Shaping a nanobody against a putative transcriptional regulator

The target, a putative transcriptional regulator from Pseudomonadota or one domain of it: MNKNIDNNAKPCPLATSLSILGDKWTLLIIRDLIQGKRRYGDFASSDENIPTNILANRLKRLLEHELIAKQAYQTRPTRYEYVLTESGCELLPSIQALAKWGNDHFDCKQPPKWFFGLTIKELKNKE

The starting nanobody: EVQLLESGGGEVQPGGSLRLSCAASGFTFSPPEMSWYRQAPGKQREWVSIIVFFGATFYAESVKGRFTISRDNAKNTLYLQMSSLRAEDTAVYYCARPKSWLWYEKGEDDLYWGQGTLVTVKP

Predicted structure:
Amino acid sequence: MNKNIDNNAKPCPLATSLSILGDKWTLLIIRDLIQGKRRYGDFASSDENIPTNILANRLKRLLEHELIAKQAYQTRPTRYEYVLTESGCELLPSIQALAKWGNDHFDCKQPPKWFFGLTIKELKNKE
Amino acid sequence: EVQLLESGGGEVQPGGSLRLSCAASGFTFSPPEMSWYRQAPGKQREWVSIIVFFGATFYAESVKGRFTISRDNAKNTLYLQMSSLRAEDTAVYYCARPKSWLWYEKGEDDLYWGQGTLVTVKP
Repeated sequence: MNKNIDNNAKPCPLATSLSILGDKWTLLIIRDLIQGKRRYGDFASSDENIPTNILANRLKRLLEHELIAKQAYQTRPTRYEYVLTESGCELLPSIQALAKWGNDHFDCKQPPKWFFGLTIKELKNKE
Repeated sequence: EVQLLESGGGEVQPGGSLRLSCAASGFTFSPPEMSWYRQAPGKQREWVSIIVFFGATFYAESVKGRFTISRDNAKNTLYLQMSSLRAEDTAVYYCARPKSWLWYEKGEDDLYWGQGTLVTVKP
């Protein structure tokens, strides 16, 4: 697809989403944030063994697209963690649908019992 | 060393209530999901409830509406408020937490376990 040609063509919504999310690792990082991972070392311990250079690059891309944000969790000294934004939380149904399709068609390790029942409202309610 | 210690078990009449506590110590990361399991005599251990990192709670169908999981992160303590207790709730109750941030459903070897506290619902 030649997205750089300015002929008034817009990419379809799926192509647009894939330009941000369309690799092995990005949705897995979001999955891990949904589980509660917040710190760089937490993501590095994923079952899929994300390479460190890829993890750093994908966290940067998620920040640039405002799907995640950095947030101070301590002030002396200041230390940061990653959190889903409201936009990032809205990916939950898409991740659940893709995981359900994979689970229905292939022999997969089962997700946590709560995963398919989680709602966007619950995920956004940090308090 | 990670330690989980349950308390609050005992004997109760049908329809009664109990509050279980699980004191946790020795963790190198926090706060992970935490869960309650139970094992009735002669039965396999079964999942009861979980509270996830951001505070959402989930329950096995058999206990929905009767049990409430909660935690106090300042005290490093997990709770299970049990009400409307029935004979089938008689079991040893265990608290558990993951050893790591593995995504998939955890087996027994993936969890730290407490020693358990016995709940007996008398006829």

The site combines helices and loops, chiefly around target R31 to R38 and the target's C-terminal stretch from K109. Nanobody CDR2 surrounds target W114 with I50, V52 and F58. In CDR3, W103 nestles among target R31, Q35, P111, P112, W114 and F115, while E105 pairs with target K113.

Nothing here is measured: all structures and outcomes come from computational prediction. Numbering is sequential along each chain, without an antibody scheme, and residues belong to the binder unless assigned to the target. Each round mutates the parent, the best design so far.

Round 1 tries E33->L in CDR1, where the glutamate grazes target W114. In silico, this looks like a large downgrade. The variant has no reliable placement, and so faint an original contact does not explain the loss.

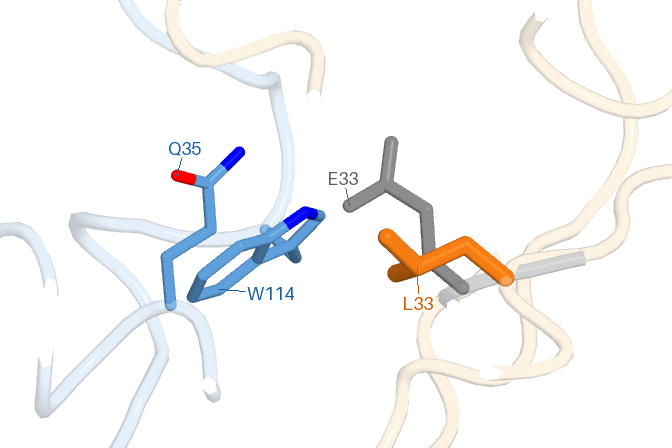
E33->L near target Q35 and W114, with the old side chain gray, the new one orange and target residues blue. Here and below, any dashes link polar atoms that lie close in one sampled model; a bond that most other predictions lack is treated as absent in the text.

Round 2 makes F54->V in CDR2, replacing a ring that rests on target L118 and L123. This binder is predicted to be stronger and becomes the parent. Valine meets target L123 and K126, and its backbone hydrogen-bonds to that of target E127. A smaller side chain may let the two main chains approach.

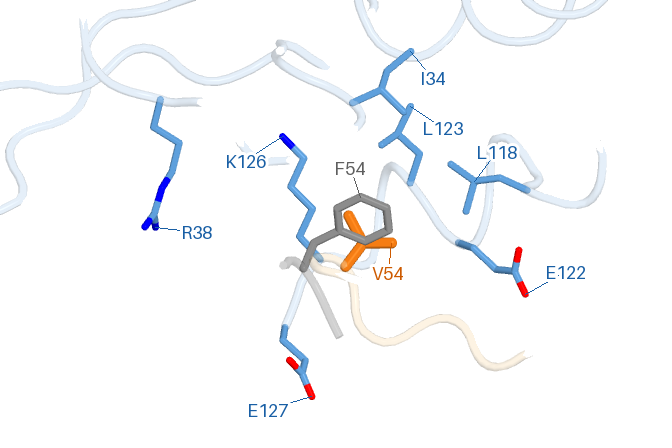
F54->V with target L118, L123, K126 and E127.

Round 3 is G55->S + F58->M in CDR2. G55 brushes target E127, and F58 lies against target W114 and G117. The variant is expected to bind about equally, so the parent stays. Serine skims target E122 and N125, while methionine contacts target K113 and W114, plausibly standing in for the ring.

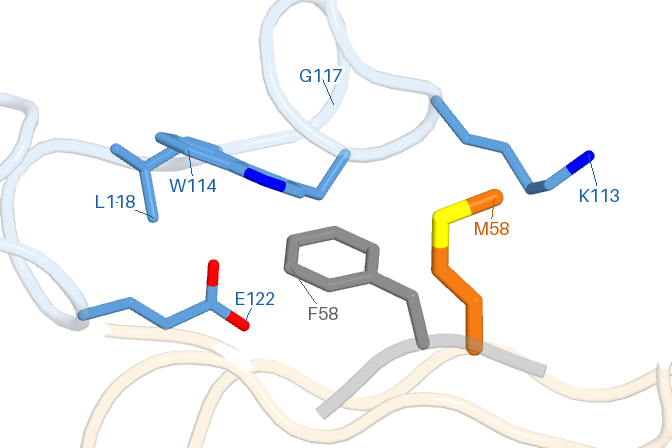
F58->M with target K113, W114 and G117.

Round 4 combines P32->H + V52->Y + F53->H + W103->Y. P32 in CDR1 has no steady partner, V52 touches target W114, F53 meets target G36 and R38, and W103 sits among target R31, Q35, P112, W114 and F115. The predicted consequence for complex formation is a large loss. No dependable arrangement emerges. Shrinking W103 or crowding position 52 could be responsible, but neither is tested alone.

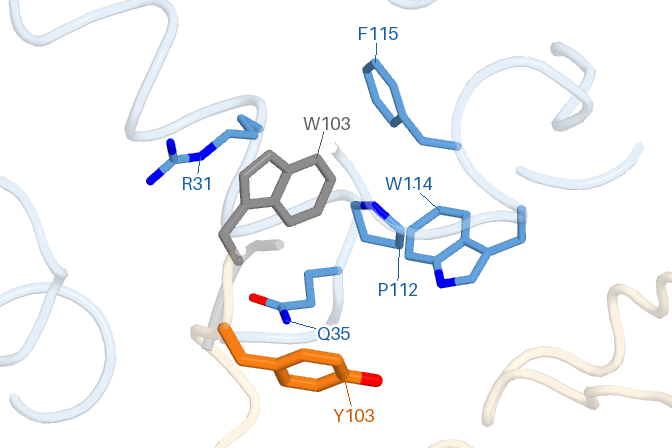
W103->Y, laid onto the parent's pose, among target R31, Q35, P112, W114 and F115.

Round 5 tests I51->F + K106->R. I51 in CDR2 makes no lasting target contact, and K106 in CDR3 just reaches target Q35. Predicted binding strength shrinks. Neither new residue engages the target, and V54 loses target K126, suggesting an indirect effect on loop shape.

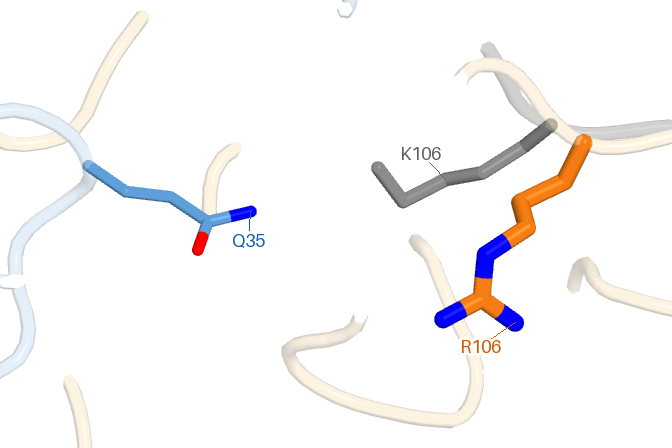
K106->R near target Q35.

Round 6 brings I50->E + G55->A + L102->G + Y104->F. I50 leans on target W114 and G55 grazes target E127; in CDR3, the L102 backbone bonds to target Q35 and Y104 rests on target K109. Computationally, this looks like a downgrade. F104 keeps its contact and A55 stays peripheral, but E50 scarcely reaches target W114, G102 loses the bond, and E105 loses its salt bridge. Charge at a hydrophobic contact and a floppier CDR3 are both plausible causes.

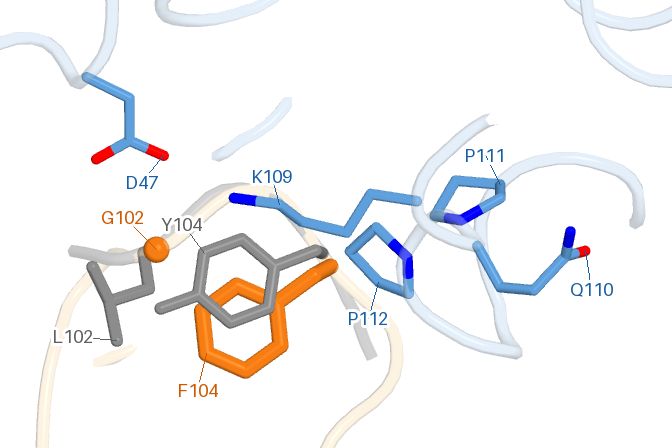
Y104->F + L102->G with target D47, K109 and Q110.

Round 7 makes L102->Y alone, where the backbone bonds to target Q35. The binder is predicted to be comparable to the parent, which stays. The bond survives, as one might expect of an interaction made by the main chain.

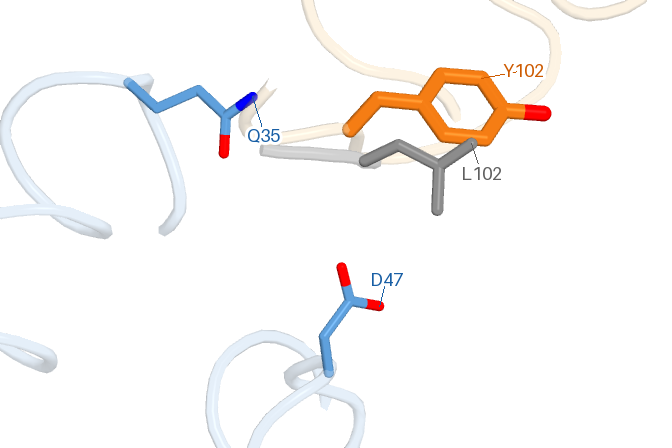
L102->Y with target Q35 and D47.

Round 8 tries A56->F in CDR2, where alanine sits against target E122. The variant is expected to bind far worse. It cannot be placed with confidence; perhaps the loop, in this parent, has no room for a ring.

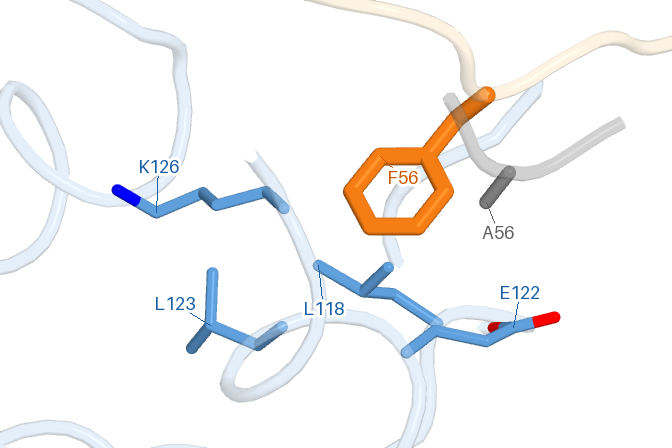
A56->F with target L118, E122, L123 and K126.

Round 9 pairs A56->V + L102->F, at residues contacting target E122 and Q35 respectively. The computed effect on complex formation is a large loss. Yet valine touches target L118 as well as E122, and F102 keeps the backbone bond, so the contacts do not explain it. The earlier tolerance of tyrosine at 102 casts some suspicion on valine in this setting.

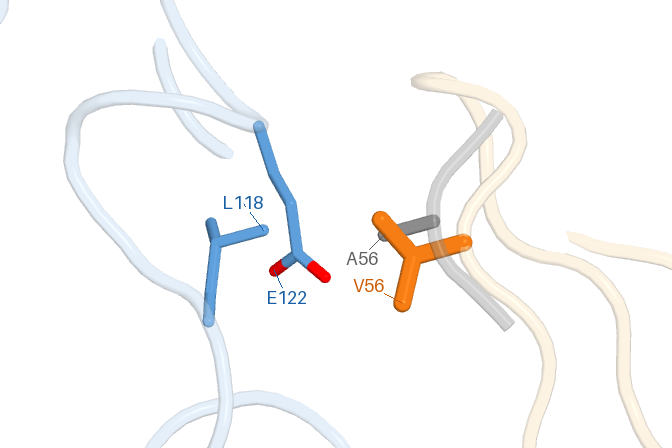
A56->V with target L118 and E122.

Round 10 is V52->I + F53->H in CDR2. V52 contacts target W114, and F53 covers target G36 and R38. Predicted binding strength grows, and this becomes the parent. Isoleucine stays on target W114, while histidine hydrogen-bonds to the backbone of target I34 and Q35. A polar ring probably suits this exposed main chain, though the larger aliphatic residue may contribute too.

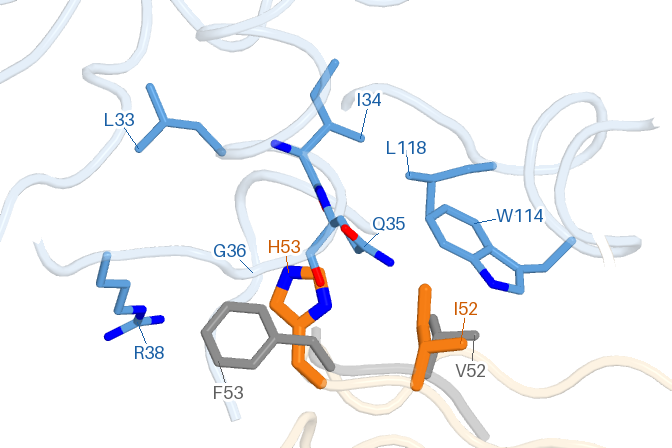
V52->I + F53->H with target I34, Q35, G36 and W114.

Round 11 combines V54->N + A56->V + W101->Q + L102->Y. V54 touches target L123 and A56 target E122. In CDR3, W101 spreads over target Q35, G36, K37 and D42, and the L102 backbone bonds to target Q35. In silico, this looks like an upgrade, and all four mutations carry forward.

N54 now hydrogen-bonds to the backbone of target E122, L123 and N125, with V56 against target E122 and N125. The Q101 backbone bonds to target K37, while Y102 adds contact with target D47 and a hydrogen bond to target K109. This richer polar network probably helps, but no single mutation can claim the gain. Notice that V56 was part of a large loss in round 9 and Y102 was neutral alone, so their effects may depend on their neighbors.

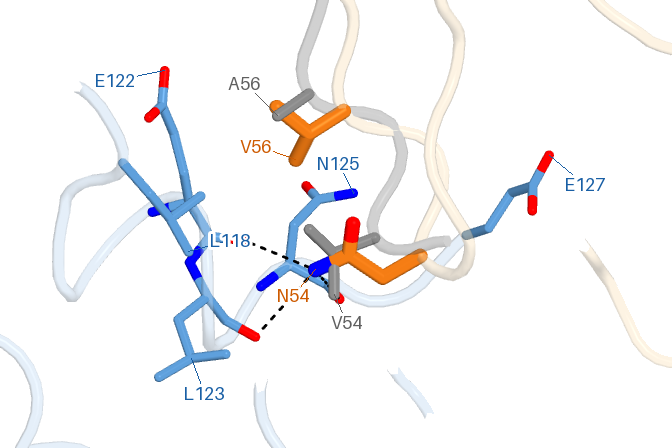
V54->N + A56->V with target E122, L123 and N125.

Round 12 tests H53->Y + F58->Y + Q101->D + Y104->H. H53 bonds to the backbone of target I34, Q35 and G36, and F58 covers target W114 and L118. Q101 meets target K37 and D42, and Y104 bonds to target E48. This binder is predicted to be weaker than the parent. Y58 gains a bond to target E122, but Y53 bonds only to target I34, H104 loses target E48, and the E105 salt bridge goes. D101 also sits near target D42, so repulsion may compound the lost bonds.

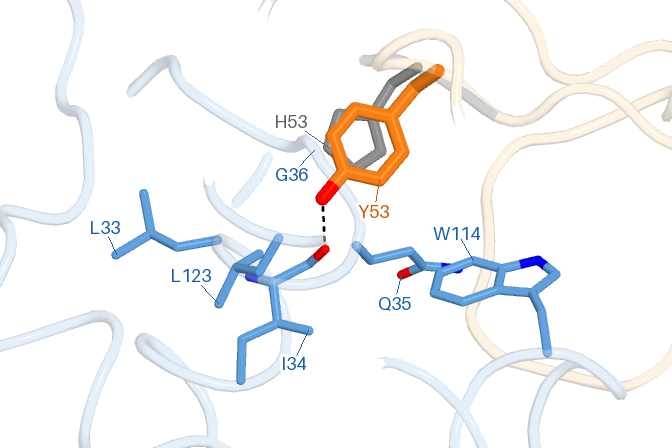
H53->Y with target I34, Q35 and G36.

Round 13 makes G55->D + Y102->A. G55 skims target N125 and E127, while Y102 engages target Q35, D47 and K109. The variant is expected to bind worse. Alanine keeps only the backbone bond, Y104 loses target D47 and E48, and framework R71 loses a salt bridge to target E127. Removing the ring and placing an acid near target E127 could each carry a cost.

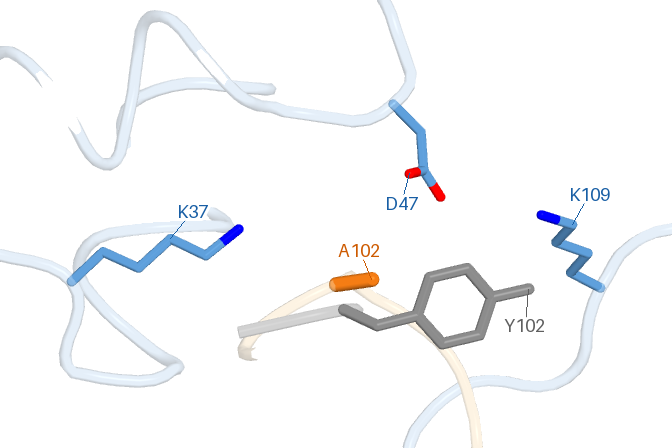
Y102->A with target K37, D47 and K109.

Round 14 applies H53->S + N54->D to the residues that bond to the target backbone around Q35 and L123. For complex formation, the prediction is a large loss. Serine merely brushes target R38, and aspartate target E127. Serine is probably too short, and aspartate lacks the amide with which asparagine donates hydrogen bonds to carbonyls.

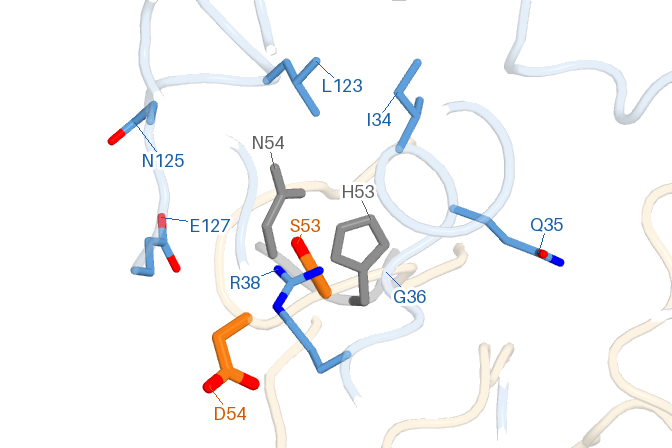
H53->S + N54->D with target I34, Q35, R38, L123, N125 and E127.

Round 15 tries F58->R, replacing the ring on target W114 and L118. Predicted binding strength persists, and the parent stays. Arginine forms a salt bridge with target E122, which may offset the lost ring packing and the lost contact between framework W47 and target K113.

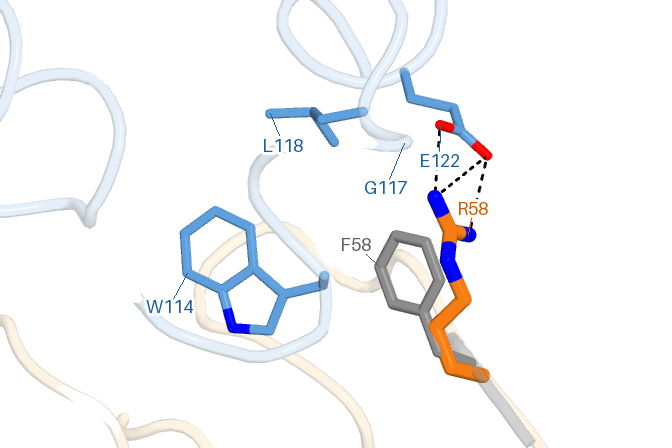
F58->R with target W114, L118 and E122.

Round 16 is P31->R + N54->F + G55->K + E105->R. P31 in CDR1 and G55 lie lightly against target E127, N54 bonds to the target backbone, and E105 holds target Q110 and K113. Computationally, this looks like a severe downgrade. No trustworthy complex forms. Likely reasons include removing the N54 amide and setting a positive charge against target K113, though the mutations cannot be separated.

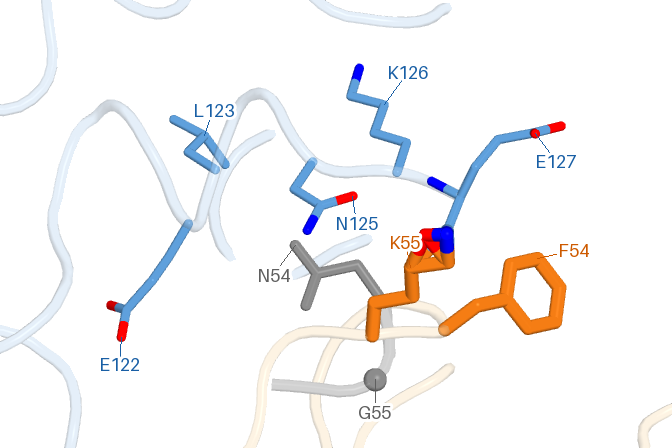
N54->F + G55->K with target E122, L123, N125, K126 and E127.

The best design is the round 11 variant, predicted to bind far better than the start and with a confidently modelled interface. Relative to the start, it carries V52->I + F53->H + F54->N + A56->V + W101->Q + L102->Y.

Its sequence: EVQLLESGGGEVQPGGSLRLSCAASGFTFSPPEMSWYRQAPGKQREWVSIIIHNGVTFYAESVKGRFTISRDNAKNTLYLQMSSLRAEDTAVYYCARPKSQYWYEKGEDDLYWGQGTLVTVKP

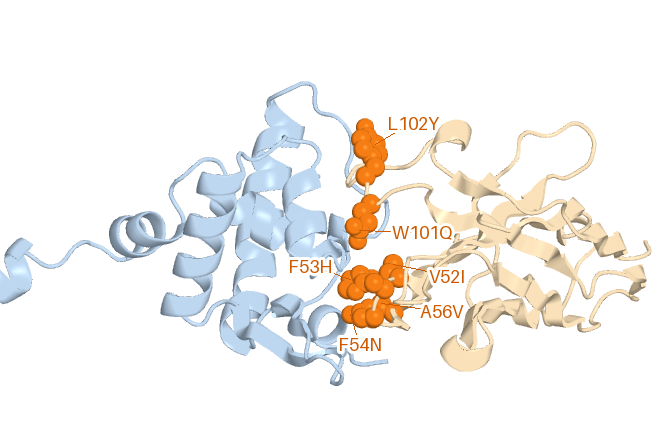
The final complex, with the target pale blue, the binder pale orange and side chains that differ from the start as orange spheres.

The predictions favor a hydrophobic center ringed by hydrogen bonds. Aliphatic residues at 50 and 52 cover target W114, and tryptophan at 103 fits among target R31, Q35, P111, P112 and F115. Histidine at 53 and asparagine at 54 reach the target backbone. In CDR3, the favored set is neutral glutamine at 101, tyrosines at 102 and 104 for target D47, E48 and K109, and glutamate at 105 for target K113. Position 58 is more permissive, accepting either packing or a salt bridge.

The predictions disfavor leucine at 33 and a ring at 56, where even valine succeeds only alongside other changes. On the less direct evidence of combined mutations, they also argue against acids at 50, 54, 55 or 101, very small residues at 53 or 102, and a reversed charge at 105.